Researcher: The target is an antibiotic biosynthesis monooxygenase from Actinomycetes: MHDGSVAIIITQRLNGHDLTGYERMNRRMVELVERQPGYLGRTSGVRADGSELVVIYFADEESLLAWKNLPEHLVAQRLGQERWYAEYEVRIAHVARSYAFTSPDGERSSRKEGSHG

The starting binder is a nanobody: QVQLVESGGGVVQPGRSLRLSCAASGSTSSIFNMGWYRQAPGKQRELVASIIIRTGRTNYADSVKGRFTISRDNSKNTMYLQMNSLKPEDTAVYYCYALAYDRYGGGGIIIGVYWGQGTQVTVSS

Where does it sit?

Modeller: Against the target's helical residues from L19 to E34, strand residues including R42, S44, V46 and E52, and nearby loops. CDR3 supplies most contacts. Numbering is sequential along each chain, rather than by an antibody scheme. All structures and binding changes here are predictions, not measurements. Each candidate is compared with the parent, the best design so far.

Researcher: What about the binder edits R57→K, Y97→Q, I109→Y and V113→Y? R57 lies near the target's like-charged R13, Y97 touches L19, I109's backbone bonds to R42, and V113 contacts L19 and E23.

Modeller: Predicted binding is much weaker, with no reliable placement on the target. Losing Y97's ring while enlarging V113 may disrupt the packing around target L19.

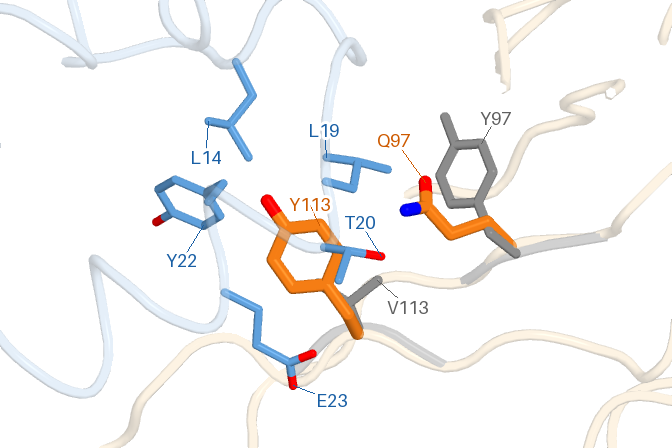
V113→Y and Y97→Q near target L19 and E23, overlaid on the parent's pose, with old side chains gray, new ones orange and target residues blue. Each close-up shows one of several predicted models, with close polar atoms joined by dashes; the text goes by what most predictions agree on, which may be fewer bonds.

Researcher: Take T55→F, Y101→L, I111→T and V113→H. T55 grazes the target's A48 and D49, Y101 lies on G45 and hydrogen-bonds to V46's backbone, I111 touches E52, and V113 meets L19 and E23.

Modeller: Predicted affinity falls sharply, and the binding mode is uncertain. Polar replacements at 111 and 113 could weaken hydrophobic packing, though neither is tested alone.

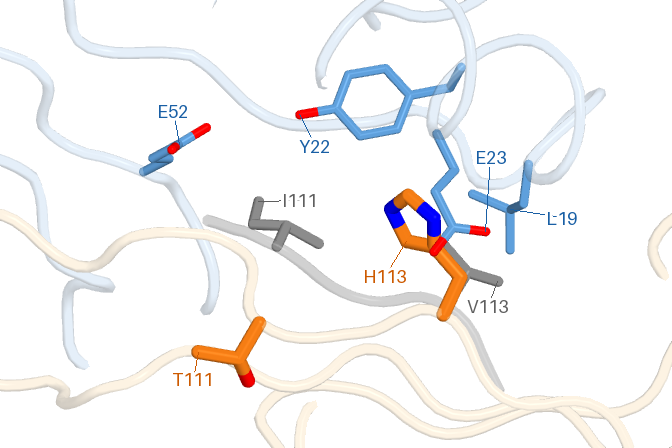
V113→H and I111→T near target L19, E23 and E52, overlaid on the parent's pose.

Researcher: And F32→L, Y101→N, I109→V and I110→L? F32 and Y101 share the target's V46, I109 bonds to R42, and I110 rests on R27 and V30.

Modeller: This is a far poorer predicted binder, without a dependable pose. Removing both aromatic rings beside target V46 may leave it poorly covered.

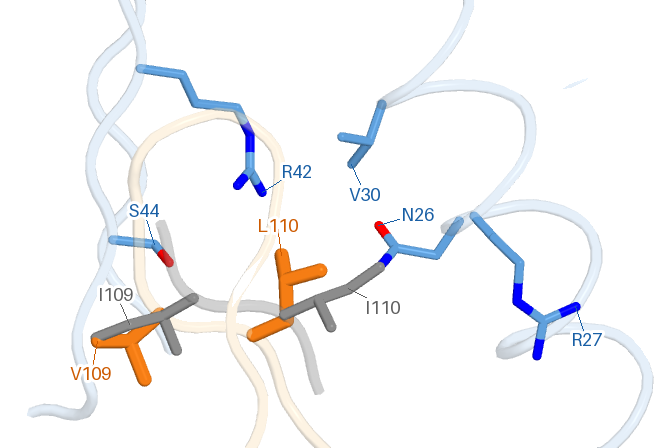
I110→L and I109→V near target R27, V30 and R42.

Researcher: How about R54→G, Y101→L, G107→A and G112→T? R54 touches the target's A48, Y101 covers G45 and V46, G107 has no lasting contact, and G112 grazes E23.

Modeller: Predicted affinity rises, and this becomes the parent. G54 only brushes target A48, and L101 keeps the V46 packing without the hydrogen bond. A107 meets E34, bonding through its backbone, T112 hydrogen-bonds to R27, and binder Y104 switches its hydrogen bond from E34 to E31. Replacing two glycines may steady CDR3, but no edit can take sole credit. Evidently leucine at 101 can be tolerated, despite its earlier showing.

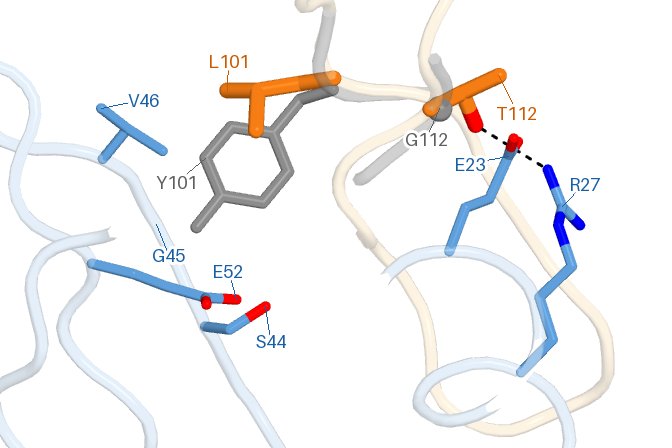
Y101→L and G112→T near target V46, E23 and R27.

Researcher: Consider T55→W, Y104→D, I109→V and I110→L. T55 touches the target's D49, Y104 spans R27, V30 and E31, I109's backbone bonds to R42 and S44, and I110 touches R27.

Modeller: It is less likely to bind, by the model. W55 adds target A48 and L110 adds V30, but D104 has no lasting contact, V109 keeps only the S44 bond, and T112 loses its bond to R27. Aspartate probably fits badly: it lacks the ring and shares E31's charge.

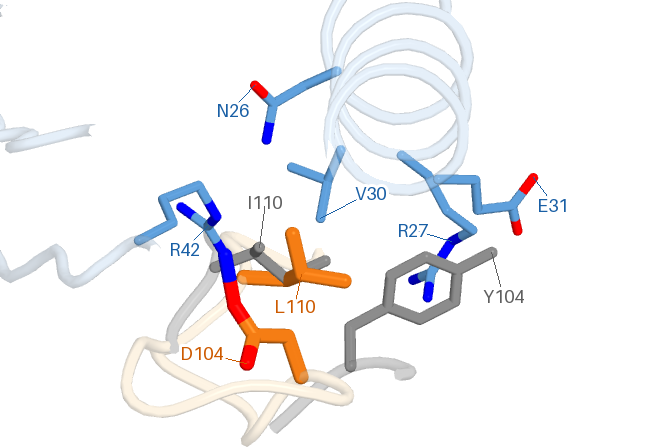
I110→L and Y104→D near target R27, V30 and E31.

Researcher: What of F32→I, T55→S, I110→T and I111→R? F32 touches the target's V46, T55 meets D49, I110 meets R27, and I111 lies on V46 and E52.

Modeller: Predicted binding is far weaker, and no trustworthy pose emerges. Arginine might seem suited to target E52, but the lost hydrophobic packing may matter more.

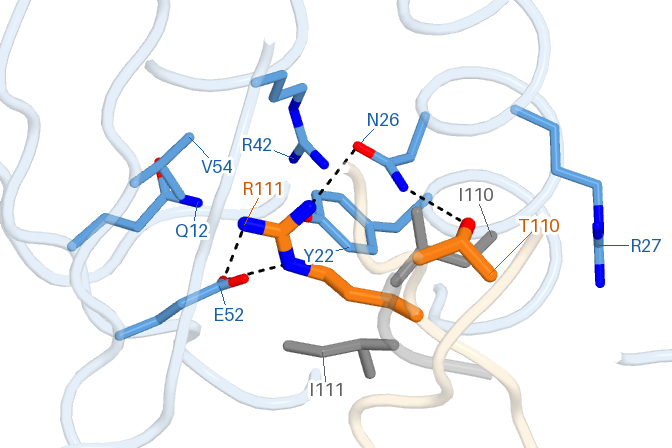
I111→R and I110→T near target Y22, R27 and E52.

Researcher: Suppose L99→K, L101→F, I110→D and V113→L. L99 and V113 share the target's L19, V113 also meets E23, L101 touches V46, and I110 touches R27.

Modeller: It is much less likely to bind, by the model, and its placement is unresolved. Lysine beside nonpolar target L19 is a plausible culprit, since burying charge is costly.

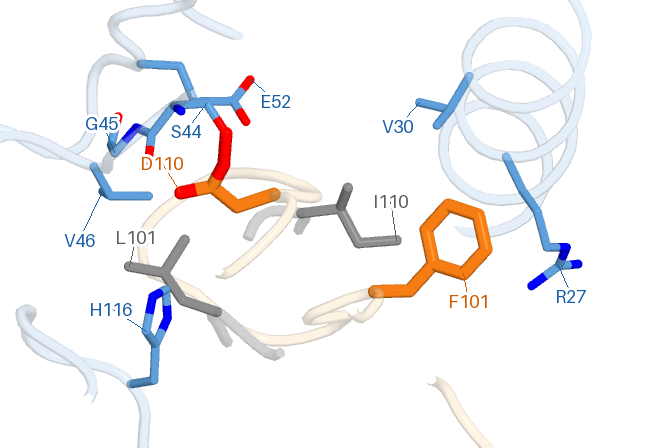
I110→D and L101→F near target R27, V30 and V46.

Researcher: And L99→F with L101→I, where the leucines touch the target's L19 and V46 respectively?

Modeller: Predicted affinity drops steeply, again without a reliable pose. Both replacements are hydrophobic, so shape probably matters: phenylalanine is bulkier, and isoleucine branches closer to the backbone.

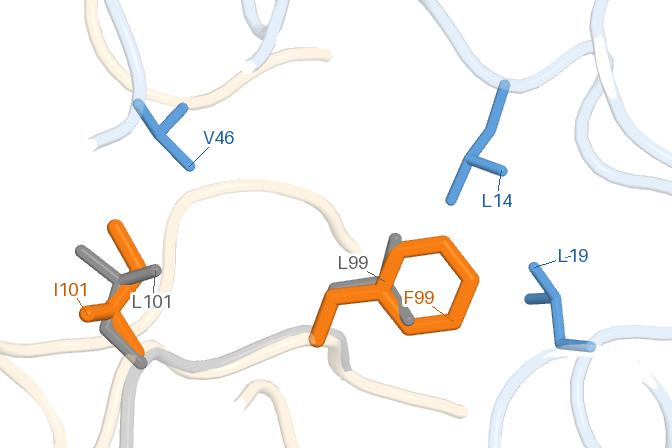
L99→F and L101→I near target L19 and V46, overlaid on the parent's pose.

Researcher: What about G54→V and I109→D? G54 brushes the target's A48, and I109's backbone bonds to R42 and S44.

Modeller: This is a better predicted binder and becomes the parent. V54 rests against target A48, D109 keeps both backbone bonds, and L101 gains G45, although I52 loses D49 and T112 loses its R27 bond. The added packing may help, while backbone bonding needs no particular side chain.

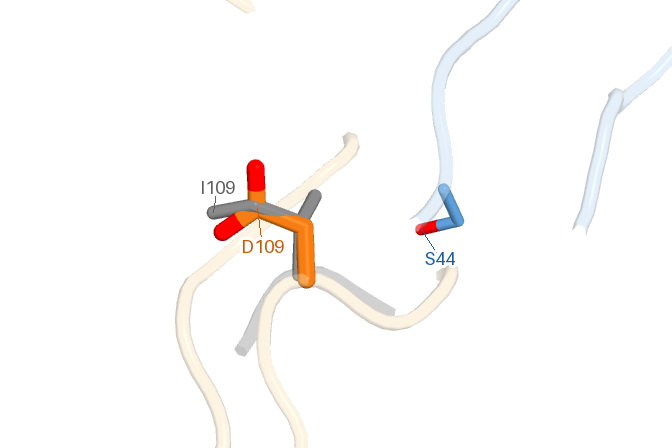
I109→D beside target S44.

Researcher: Take L101→V and I111→M. L101 lies on the target's G45 and V46, and I111 on Y22 and E52.

Modeller: Predicted binding is much weaker. V101 retains only target V46, and M111 trades E52 for L14 while keeping Y22. Binder A107 loses its backbone bonds to E34 and R42, and I110 loses N26. The altered shapes may shift CDR3, disturbing contacts farther along it.

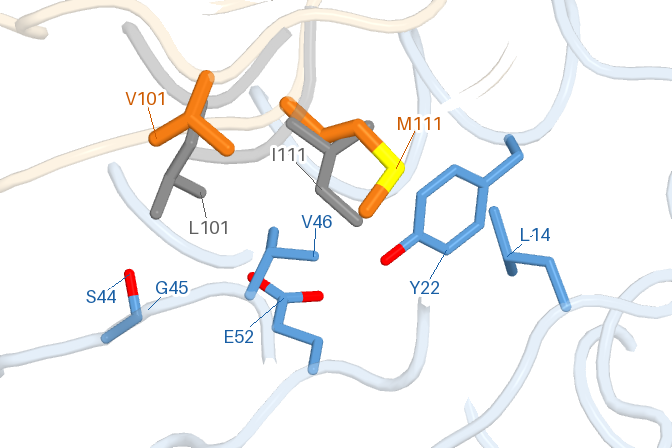
I111→M and L101→V near target L14, Y22, V46 and E52.

Researcher: How about I52→T and V54→G, where I52 touches the target's G50 and V54 touches A48?

Modeller: Predicted affinity is essentially unchanged, so the parent stays. T52 and T55 rest on target D49, while G54 merely skims A48. Either these contacts compensate or the valine contributes little.

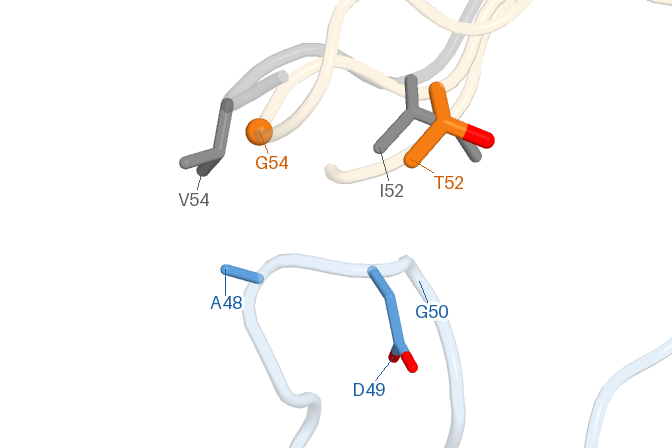
I52→T and V54→G near target A48, D49 and G50.

Researcher: Consider I53→T, T55→G, Y104→R and I110→E. I53 has no lasting contact, T55 grazes the target's A48 and D49, Y104 covers R27 and V30 and bonds to E31, and I110 touches N26, R27 and V30.

Modeller: It is a far poorer predicted binder. R104 forms a salt bridge with target E34, but E110 hardly reaches R27 and V30, and A107 loses its hold on E34 and R42. T53 and G55 make no stable contact. The charge pair apparently cannot replace the packing along this helix.

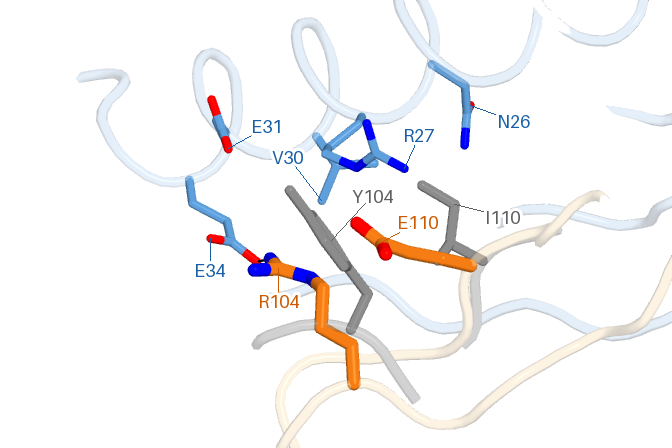
Y104→R and I110→E near target R27, V30, E31 and E34.

Researcher: And T28→V, D102→E, G106→N and D109→R? T28 and D102 have no lasting contact, G106 brushes the target's E34, and D109's backbone bonds to R42 and S44.

Modeller: Predicted binding is stronger, making this the parent. The edited positions keep the same contacts, and I110 loses target N26, so contacts do not explain the gain. Position 109 keeps its backbone bonds with either charge.

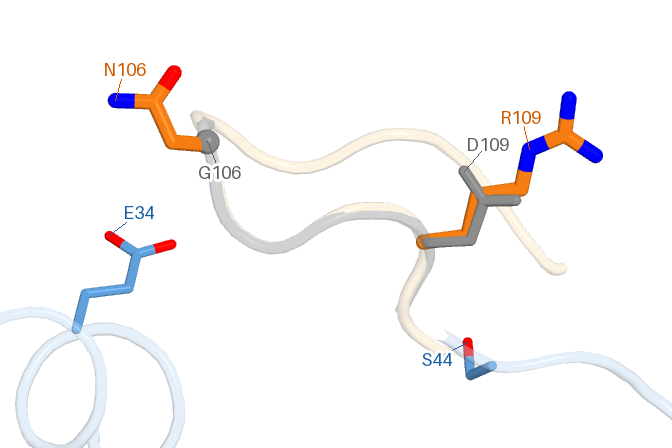
D109→R and G106→N near target S44 and E34.

Researcher: What of F32→M, Y104→T, N106→Q and R109→A? F32 touches the target's V46 and G50, Y104 spans R27, V30 and E31, N106 grazes E34, and R109 bonds to R42 and S44.

Modeller: Predicted affinity falls a long way, leaving the pose uncertain. Losing the aromatic surfaces at 32 and 104 is a likely reason.

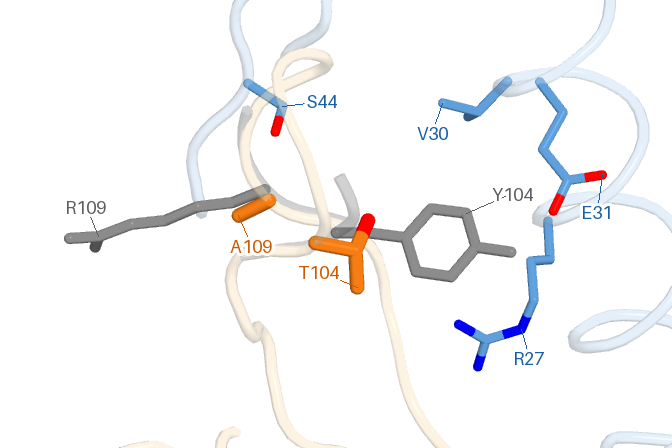
R109→A and Y104→T near target S44, R27, V30 and E31.

Researcher: Suppose Y97→W, Y104→E, I110→V and I111→H. Y97 touches the target's L19, Y104 and I110 share R27 and V30, Y104 bonds to E31, and I111 meets E52.

Modeller: It is far less likely to bind, by the model, with no dependable placement. Glutamate may repel target E31, and tryptophan may crowd L19.

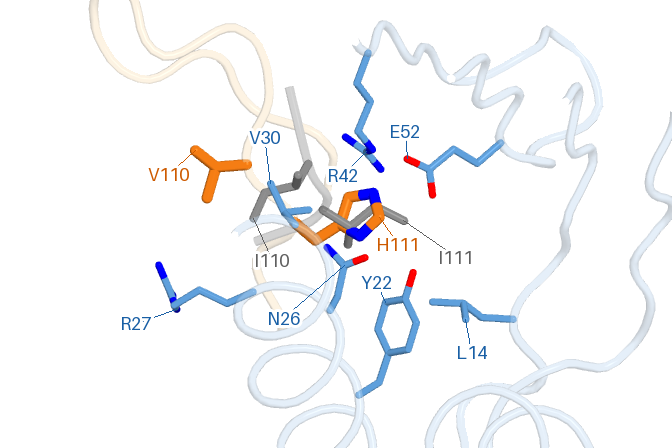
I111→H and I110→V near target E52, R27 and V30.

Researcher: Which design is best overall?

Modeller: The current parent, a far better predicted binder than the start, with a confidently modelled interface. It carries T28→V, R54→V, Y101→L, D102→E, G106→N, G107→A, I109→R and G112→T: QVQLVESGGGVVQPGRSLRLSCAASGSVSSIFNMGWYRQAPGKQRELVASIIIVTGRTNYADSVKGRFTISRDNSKNTMYLQMNSLKPEDTAVYYCYALALERYGNAGRIITVYWGQGTQVTVSS

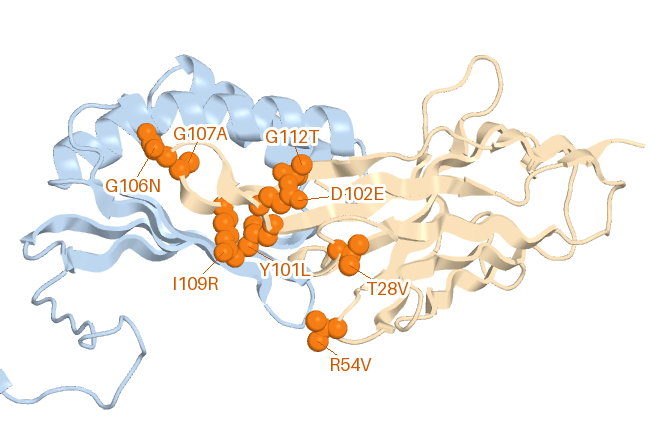
The final complex, with the target pale blue, the binder pale orange and side chains that differ from the start as orange spheres.

Researcher: What does this target want from a binder?

Modeller: The predictions favor closely fitted hydrophobic packing supported by backbone hydrogen bonds. Binder Y37, Y97, L99 and V113 surround target L19, with Y37 also bonding to the backbone of G16, D18 and L19. Aromatic F32 and aliphatic L101 cover target V46. Y104 and I110 lie on target R27 and V30, with the tyrosine bonding to E31, and I111 rests against E52. Small A107 and position 109 supply backbone bonds to target E34, R42 and S44, and 109 accepts isoleucine, aspartate or arginine. Binder positions 52 and 54 appear forgiving.

The predictions argue against trading packing at 104, 110 or 111 for charge, removing the rings at 32 or 104, and reshaping 99, 113 or the leucine at 101. Because edits always come in groups, each of these preferences remains an inference.